A cysteine in a Glu-Gly-Cys-Leu motif marks this site on bacterial peptide deformylase, where it helps hold the catalytic metal. The binder is a nanobody. Structures and outcomes here are computed rather than measured, so every verdict on binding is a prediction drawn from a modeled interface.

Target sequence: MPEEKILKIETGAENPILRKKCENIRKITPGIKKLIREMVKISLKKGIGLAANQIGKSLRLFVVTLPIGKEYYINTFINPEIIKTAREQIIDKEGCLSLPNFTAGIKRFNDLTLKYLDENERDKNLEASGLLARVIQHEMDHLNGILICDKQI

Starting nanobody: QVQLQESGGGLVQAGGSLRLSCAASGRTFSALNFGWYRQAPGKEREFVATIRFNGSTDYADSVKGRFTISRDNAKNTVYLQMNSLKPEDTAVYYCAAIIAIGYDNLTNEAYYGYWGQGTQVTVSS

Predicted starting complex, target first:
């Protein structure tokens, strides 16, 4: 399919593409690497993270493009799994590209450890805290068909 | 958590200028979208201007061309430059913020999670 068709953001709490549990990526093909590049471009324009199912691809893949001063933390998370959380949870307001005109207070763990593959199929662990931990949990929920409207306080 | 503190309000003659500042505390300034809102006595709070994490802006029609919102990520500060002030600009001005996780419409105050205490702007004729 042309790249223009995968740039559409999927919206709606009842959209079946957003509610389906995403599938693990078995091989990181050139097509997957192309998809990652496009997801980074979209995320840099519209937010600070993006999950593949938000653009119609039911794959366990998300990107983070977090601005830090003048620079960006940019990373790609393939087949991610949260393997540890600290007990502290923080309530903060979140929106979602897939839920236009919706904002809610969302409780999330302040710290986590994430296991994932990078785009070269290397096993990685990341200890994340604060906003990075929040974004990771937001994107992990997408991969499990969970939206912030489900967690509204 | 984000805490916001406005400053720069005061009394000014019609046709004059003021610059409001909004200092944000917290570690995530560059990942925030910001807005300015105002509330005159007896009126509902109304949208003035917004600036996104990536620098894009939007303005209420009533202030377009006269007001400019800007941000300085190095100083963790958002500014509202107000020129050609009119008596109808008299209001308490509030700074608002939200983490930039995917928003399309930042002119609706209900979407902001953090608010400052406000700073009074009074424009005399």
């Amino acid at each position: 399919m042309p790249e223009e068709k995968i740039l559409k953001i999927e919206t709606g709490a009842e959209n079946p593409i957003l509610r389906k549990k995403c599938e693990n990526i078995r091989k990181i093909t050139p097509g997957i690497k192309k998809l990652i590049r496009e997801m980074v471009k979209i995320s840099l324009k519209k937010g600070i993270g993006l999950a593949a199912n938000q653009i119609g691809k039911s794959l366990r893949l998300f990107v983070v493009t977090l601005p830090i001063g003048k620079e960006y933390y940019i990373n790609t998370f393939i087949n991610p799994e949260i393997i540890k959380t600290a007990r502290e949870q923080i309530i903060d307001k979140e929106g979602c590209l897939s839920l236009p005109n919706f904002t809610a207070g969302i409780k999330r763990f302040n710290d986590l450890t994430l296991k994932y593959l990078d785009e070269n199929e290397r096993d990685k662990n990341l200890e994340a805290s604060g906003l990075l931990a929040r974004v990771i949990q937001h994107e992990m929920d997408h991969l499990n068909g969970i939206l912030i409207c489900d967690k509204q306080i | 958590q984000v805490q916001l503190q406005e400053s720069g309000g005061g009394l000014v003659q019609a046709g004059g200028s003021l610059r409001l500042s909004c200092a944000a505390s917290g570690r995530t300034f560059s990942a925030l979208n910001f807005g300015w809102y105002r509330q005159a006595p007896g009126k509902e709070r109304e949208f003035v201007a917004t600036i996104r994490f990536n620098g894009s802006t939007d303005y209420a029609d009533s202030v377009k061309g006269r007001f400019t919102i800007s941000r300085d990520n190095a100083k963790n500060t958002v500014y509202l430059q107000m020129n050609s002030l009119k008596p109808e600009d008299t209001a308490v001005y509030y700074c608002a913020a939200i983490i930039a996780i995917g928003y399309d419409n930042l002119t609706n105050e209900a979407y902001y999670g953090y608010w400052g205490q406000g700073t009074q702007v009074t424009v005399s004729s």

Numbering is sequential along each chain, not by an antibody scheme. At the start, the binder's CDR3 sets Ile101 against target Ile48, Glu94, Val135 and His138, while its Gly102 makes backbone hydrogen bonds with target Cys96 and Leu97. CDR1 meets target Pro67, Gly69 and Leu131, and CDR2 meets Lys45 to Gly47. Each mutant is built on and compared with the baseline, the best design so far.

## Mutant 1

Is Tyr103→Arg/Gly113→Pro predicted to bind better or worse than the baseline?

Worse, so it is dropped. In CDR3, Tyr103 packs against target Gly95 and Thr103 and hydrogen-bonds to the Glu94 and Gly95 backbone. Arginine bonds to target Phe102 and Thr103 instead. Binder Pro113 settles against target Lys93, which binder Ile98 no longer contacts. Either rearrangement could be responsible.

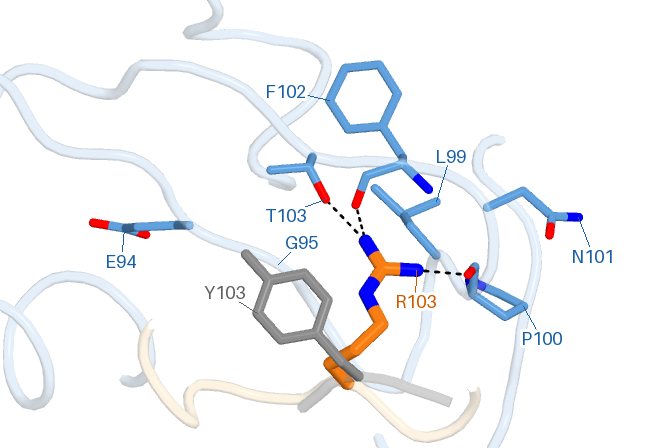
Tyr103→Arg, with the old side chain gray and the new one orange, beside target Glu94, Gly95, Phe102 and Thr103 in blue. Only one of the repeated predictions is pictured each time, with dashes for its possible hydrogen bonds; the discussion ignores those that don't recur across predictions.

## Mutant 2

Does Asn54→Arg/Ile98→Ala/Asp104→Ser/Gly113→His outperform the baseline in predicted binding?

No, it falls far short. In the baseline, CDR2's Asn54 bonds to the backbone of target Lys45, and CDR3's Ile98 rests on target Lys93. Alanine may be too small for that packing, but the mutant cannot be placed reliably, so its contacts are unknown.

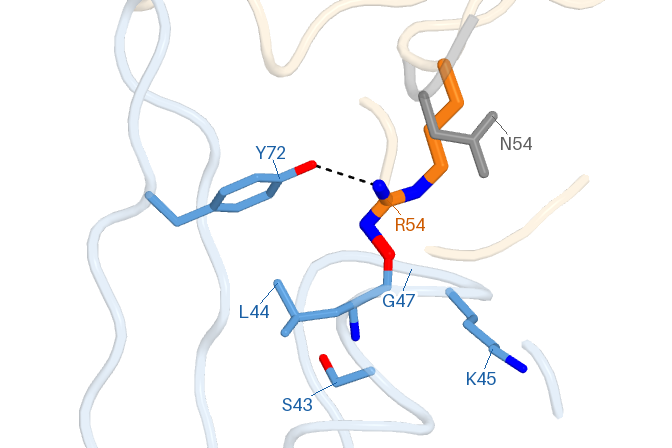
Asn54→Arg near target Leu44, Lys45 and Gly47.

## Mutant 3

Does Ile98→Glu/Asn105→Thr/Tyr114→Asn compromise predicted binding?

Yes, severely, and no dependable pose emerges. These CDR3 substitutions replace the isoleucine against target Lys93 and the tyrosine bonded to target Asp92. Glutamate might seem a natural partner for lysine, but the contact may depend on lysine's nonpolar stem.

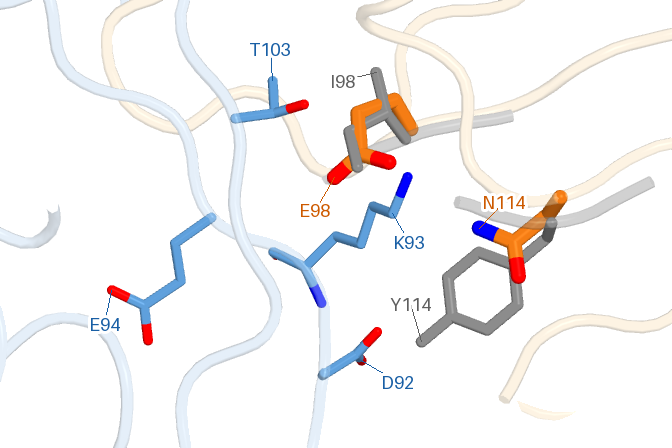
Ile98→Glu/Tyr114→Asn beside target Asp92 and Lys93.

## Mutant 4

Does Asn105→Asp/Tyr111→Pro leave modeled binding better or worse?

Worse. CDR3's Tyr111 lies along target Asn101, Phe102 and Thr103, whereas proline packs only against Asn101 and makes a backbone bond to Thr103. Binder Asp105 has no steady contact, and binder Ile98 loses target Lys93. A new salt bridge from binder Asp104 to target Lys46 apparently fails to compensate.

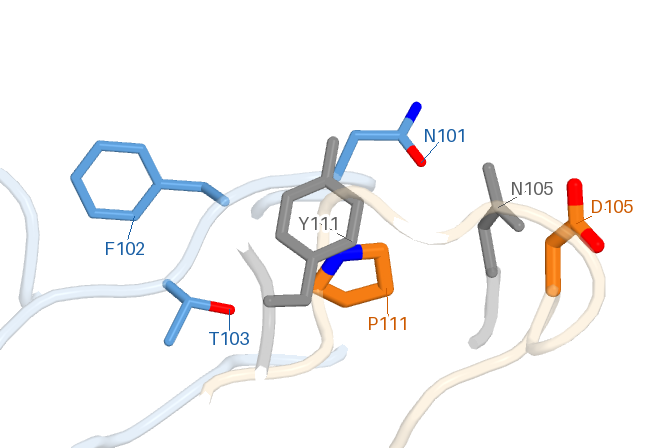
Asn105→Asp/Tyr111→Pro with target Asn101, Phe102 and Thr103.

## Mutant 5

Is Gly102→Leu/Tyr111→Asn/Gly113→Tyr/Tyr114→Val expected to outperform the baseline?

No, it does far worse, and its position on the target is uncertain. Binder Gly102 lies backbone to backbone with target Cys96 and Leu97, where leucine may not fit. Valine also cannot reproduce the tyrosine's bond to target Asp92. The four effects cannot be separated.

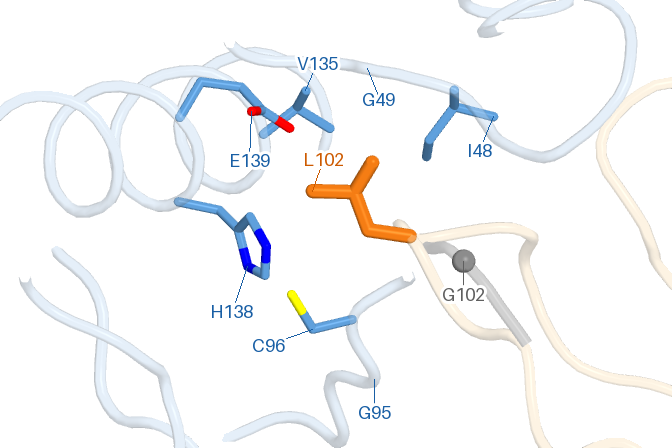
Gly102→Leu among target Gly95, Cys96 and His138.

## Mutant 6

Is binding predicted to suffer with Ile99→Val/Tyr114→Lys?

Yes, so the starting design remains the baseline. CDR3's Val99 keeps the packing against target Leu131, but Lys114 only grazes target Asp92, to which tyrosine hydrogen-bonds. That loss is the likelier cause, despite new contacts elsewhere with target Lys93 and Thr103. Opposite charges do not guarantee a salt bridge.

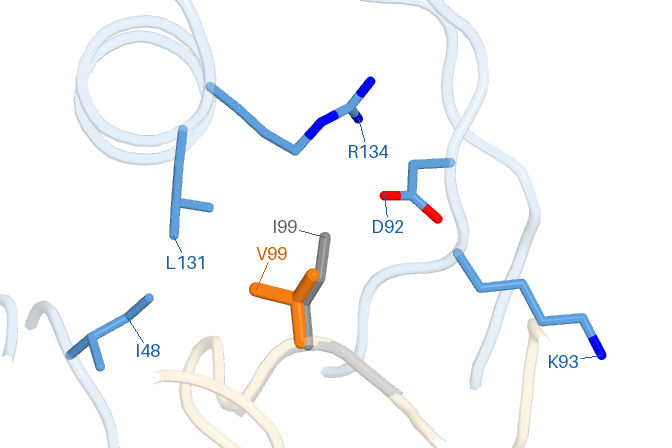
Ile99→Val near target Asp92, Leu131 and Arg134.

## Mutant 7

Is predicted binding better or worse with Ser30→Arg/Tyr103→Glu/Tyr111→Ala?

Better, and all three carry forward. In CDR1, Ser30 bonds to the backbone of target Pro67 and Gly69. Arginine still packs against Pro67 and bonds to the backbone of Gly69, Lys70 and Glu71, as suits a long side chain rich in hydrogen-bond donors. Binder Glu103 and Ala111 give up most of the tyrosines' contacts, so arginine is a plausible, though unisolated, source of the gain.

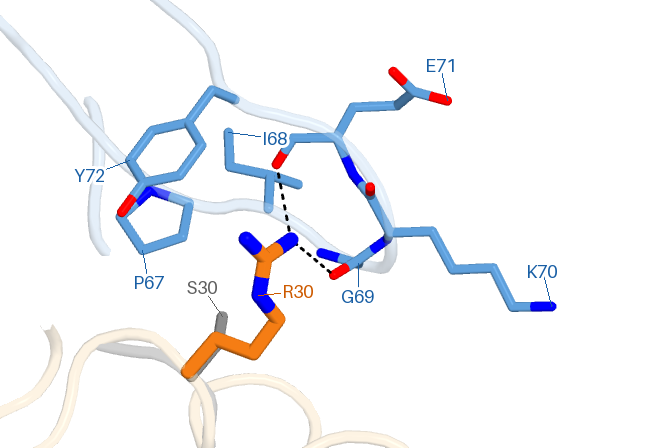
Ser30→Arg beside the target stretch from Pro67 to Tyr72.

## Mutant 8

Does Gly102→Thr/Asn105→Tyr beat the new baseline in modeled binding?

No, it fares far worse. Binder Gly102 only brushes the target's cysteine loop in this baseline, while threonine packs against Gly95 and Cys96 and bonds to the Cys96 and Leu97 backbone. Binder Tyr105 trades a hydrogen bond to target Asn101 for packing against Pro100 and Asn101. These contacts do not explain so large a drop.

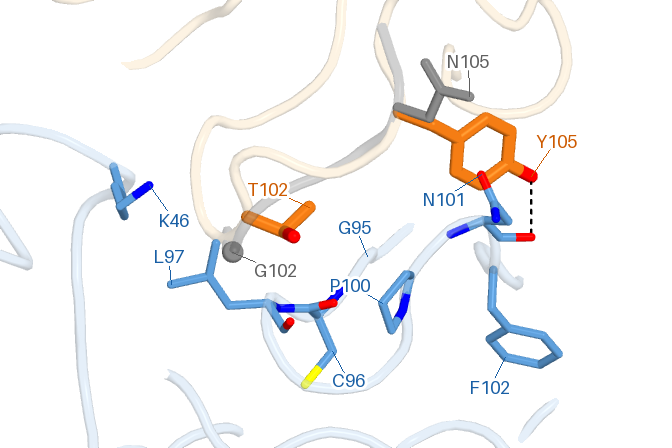
Gly102→Thr/Asn105→Tyr with target Cys96, Leu97, Pro100 and Asn101.

## Mutant 9

Does Leu32→Tyr/Ser56→Ile/Ile98→Val/Tyr114→His weaken predicted binding?

No, it strengthens it, and all four join the baseline. Binder His114 keeps the hydrogen bond to target Asp92 and adds packing, perhaps because its smaller ring sits closer. Val98 stays on target Lys93, CDR1's Tyr32 skims target Asp92 and Leu131, and CDR2's Ile56 makes no lasting contact. Elsewhere, binder Arg27 gains target Ile68 and Gly69, and binder Ile99 gains Asp92, while binder Ile101 loses Arg134 and Tyr112 loses its backbone bond to Lys93. No single substitution can take the credit.

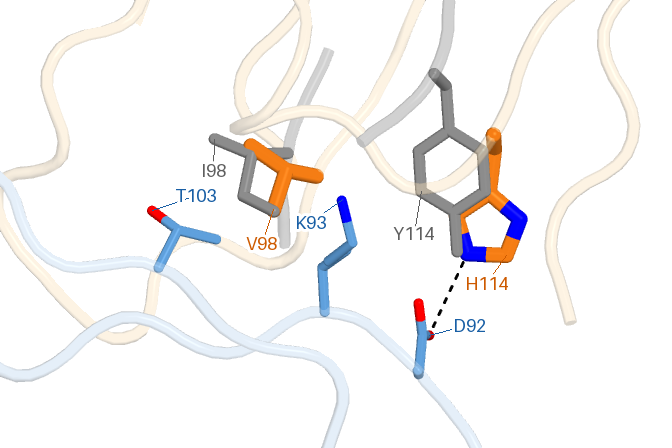
Ile98→Val/Tyr114→His beside target Asp92, Lys93 and Thr103.

## Mutant 10

Is Arg30→Thr/Gly102→Asp expected to bind better or worse?

Far worse, with no reliable placement. Threonine is probably too short to match arginine's bonds to target Gly69 and Glu71, and aspartate brings bulk and charge beside target Cys96. Either could account for the result.

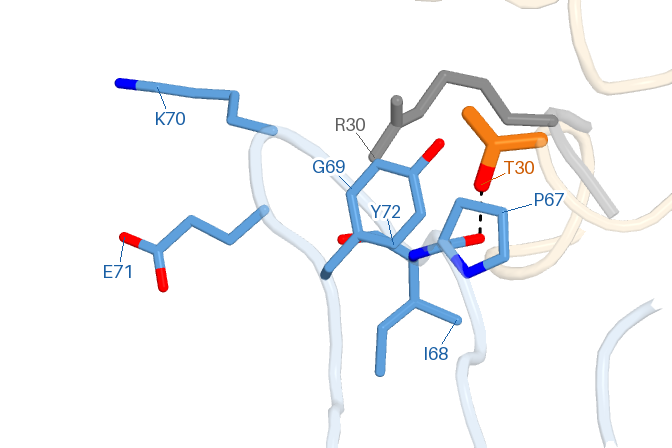
Arg30→Thr near target Pro67, Gly69 and Glu71.

## Mutant 11

Is Arg30→Phe/Tyr112→Val/Gly113→Thr predicted to outperform the baseline?

No, it trails by a wide margin and has no trustworthy pose. Phenylalanine is large, but its ring cannot donate arginine's hydrogen bonds to the target backbone. Binder Tyr112 and Gly113 touch target Lys93 only lightly, though replacing them could reshape CDR3.

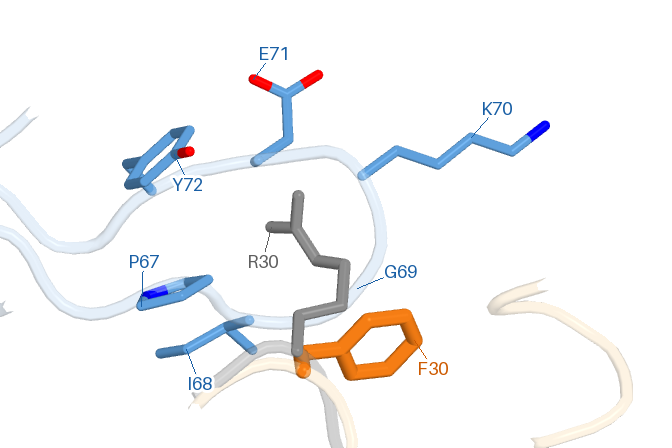
Arg30→Phe beside target Pro67, Gly69 and Glu71.

## Mutant 12

Does Arg30→Ser/Glu103→Tyr/Ala110→Gly/His114→Tyr compromise modeled binding?

Yes, heavily. Binder Ser30 bonds only to target Pro67, and nearby Arg27 loses target Ile68 and Gly69. Binder Tyr103 returns to target Gly95, giving up the salt bridge that glutamate makes with target Lys46 in this baseline. Gly110 shifts its backbone bond from target Lys93 to Thr103, and Tyr114 still bonds to target Asp92 but packs against Lys93. The looser CDR1 may matter most, despite added packing by binder Phe53 and Asp104.

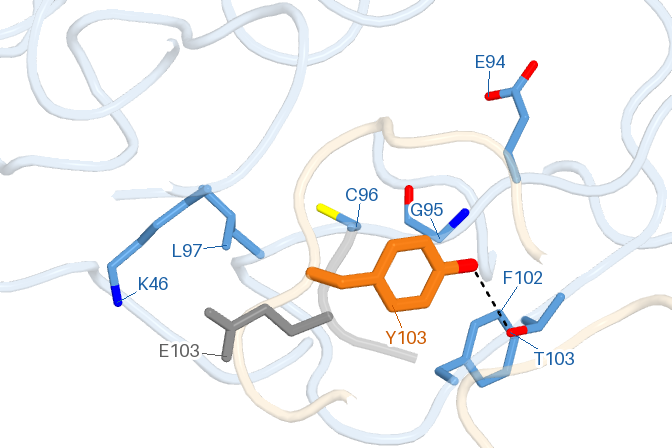
Glu103→Tyr with target Lys46, Gly95 and Leu97.

## Mutant 13

Does Phe53→Ile/Gly102→Tyr/Glu103→Val/Asp104→Leu leave predicted binding better or worse?

Far worse, and the model settles on no clear pose. Binder Val103 cannot form the salt bridge to target Lys46, and Leu104 lacks a polar side chain for target Thr103. Tyrosine may crowd target Cys96, while CDR2 loses the ring that rests on target Lys46 and Gly47. Any of these could contribute.

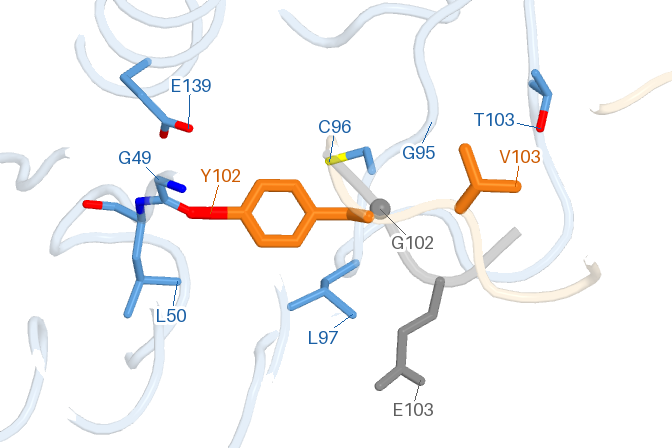
Gly102→Tyr/Glu103→Val near target Gly95, Cys96 and Leu97.

## Mutant 14

Does Ile99→Thr/Ala110→Gly outperform the baseline in predicted binding?

Yes, and both are kept. In CDR3, Thr99 stays against target Leu131 but no longer packs against Asp92, and Gly110 retains the backbone bond to target Lys93. Binder Ile101 regains target Arg134 and leaves Gly95, while binder Glu103 loses target Lys46 and Leu97. A smaller, polar residue may suit the charged surroundings of target Leu131, but the contacts do not clearly explain the gain.

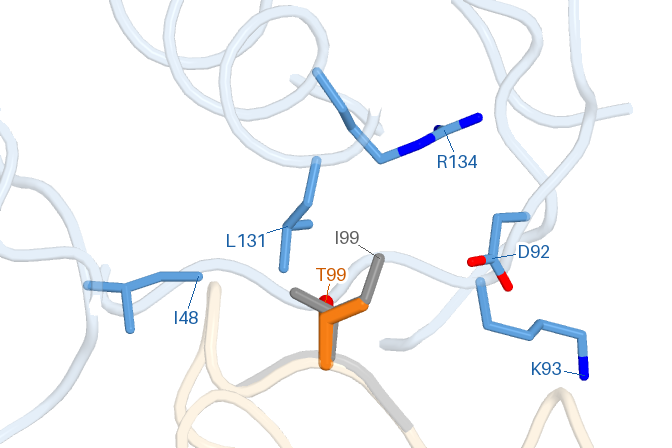
Ile99→Thr among target Asp92, Leu131 and Arg134.

## Mutant 15

Is Ala31→Tyr/Val98→Leu/Asn105→Lys expected to impair binding?

Yes, greatly, and no convincing pose is found. Binder Ala31, Val98 and Asn105 rest against target Pro67, Lys93 and Asn101, respectively. Every replacement is larger, so crowding is a reasonable guess.

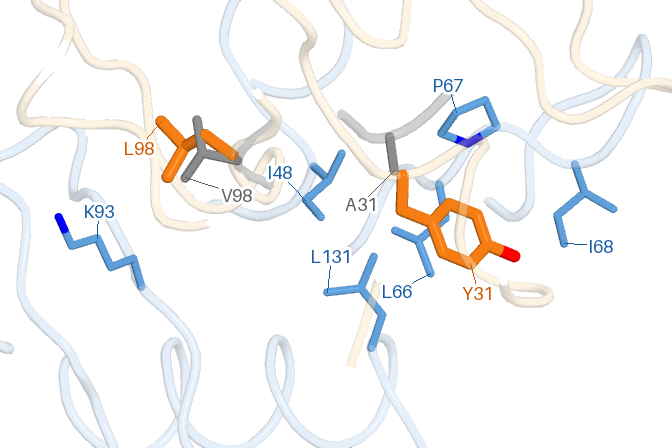
Ala31→Tyr/Val98→Leu with target Pro67, Lys93 and Leu131.

## What the target favors

The best design is mutant 14, predicted to bind far better than the start. It carries Ser30→Arg/Leu32→Tyr/Ser56→Ile/Ile98→Val/Ile99→Thr/Tyr103→Glu/Ala110→Gly/Tyr111→Ala/Tyr114→His, and its interface is modeled with confidence.

Final sequence: QVQLQESGGGLVQAGGSLRLSCAASGRTFRAYNFGWYRQAPGKEREFVATIRFNGITDYADSVKGRFTISRDNAKNTVYLQMNSLKPEDTAVYYCAAVTAIGEDNLTNEGAYGHWGQGTQVTVSS

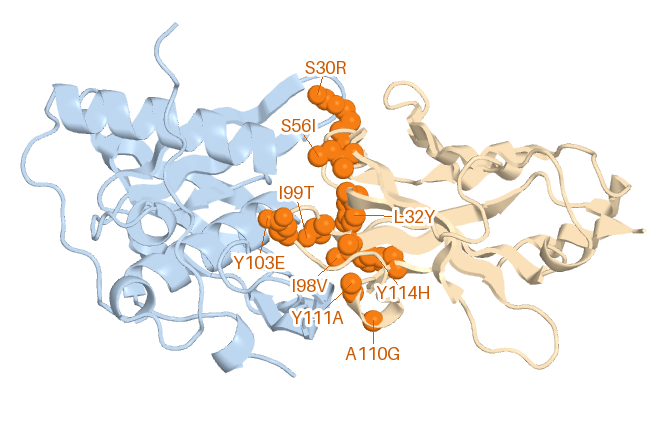
The final complex, with the target pale blue, the binder pale orange and side chains that differ from the start as orange spheres.

The modeled interface centers on the binder's hydrophobic Ile101, against target Ile48, Glu94, Arg134, Val135 and His138, although no alternative is tested there. Binder Phe53 and Asn54 hold target Lys45 to Gly47, while binder Thr28 and Thr99 cover target Leu131.

The predictions favor a long hydrogen-bond donor, arginine, at binder position 30 for the backbone of target Gly69 and Glu71. They also favor a β-branched hydrophobic residue at 98 against target Lys93, and a hydrogen-bonding ring such as histidine at 114 for target Asp92. The starting tyrosines at 103 and 111 appear dispensable.

The predictions argue against replacing binder Gly102, Asn105 or Gly113, since every mutant that does so falls behind, always steeply with Gly102. Added bulk at 31 is also suspect. Because substitutions always come in groups, each of these preferences remains an inference.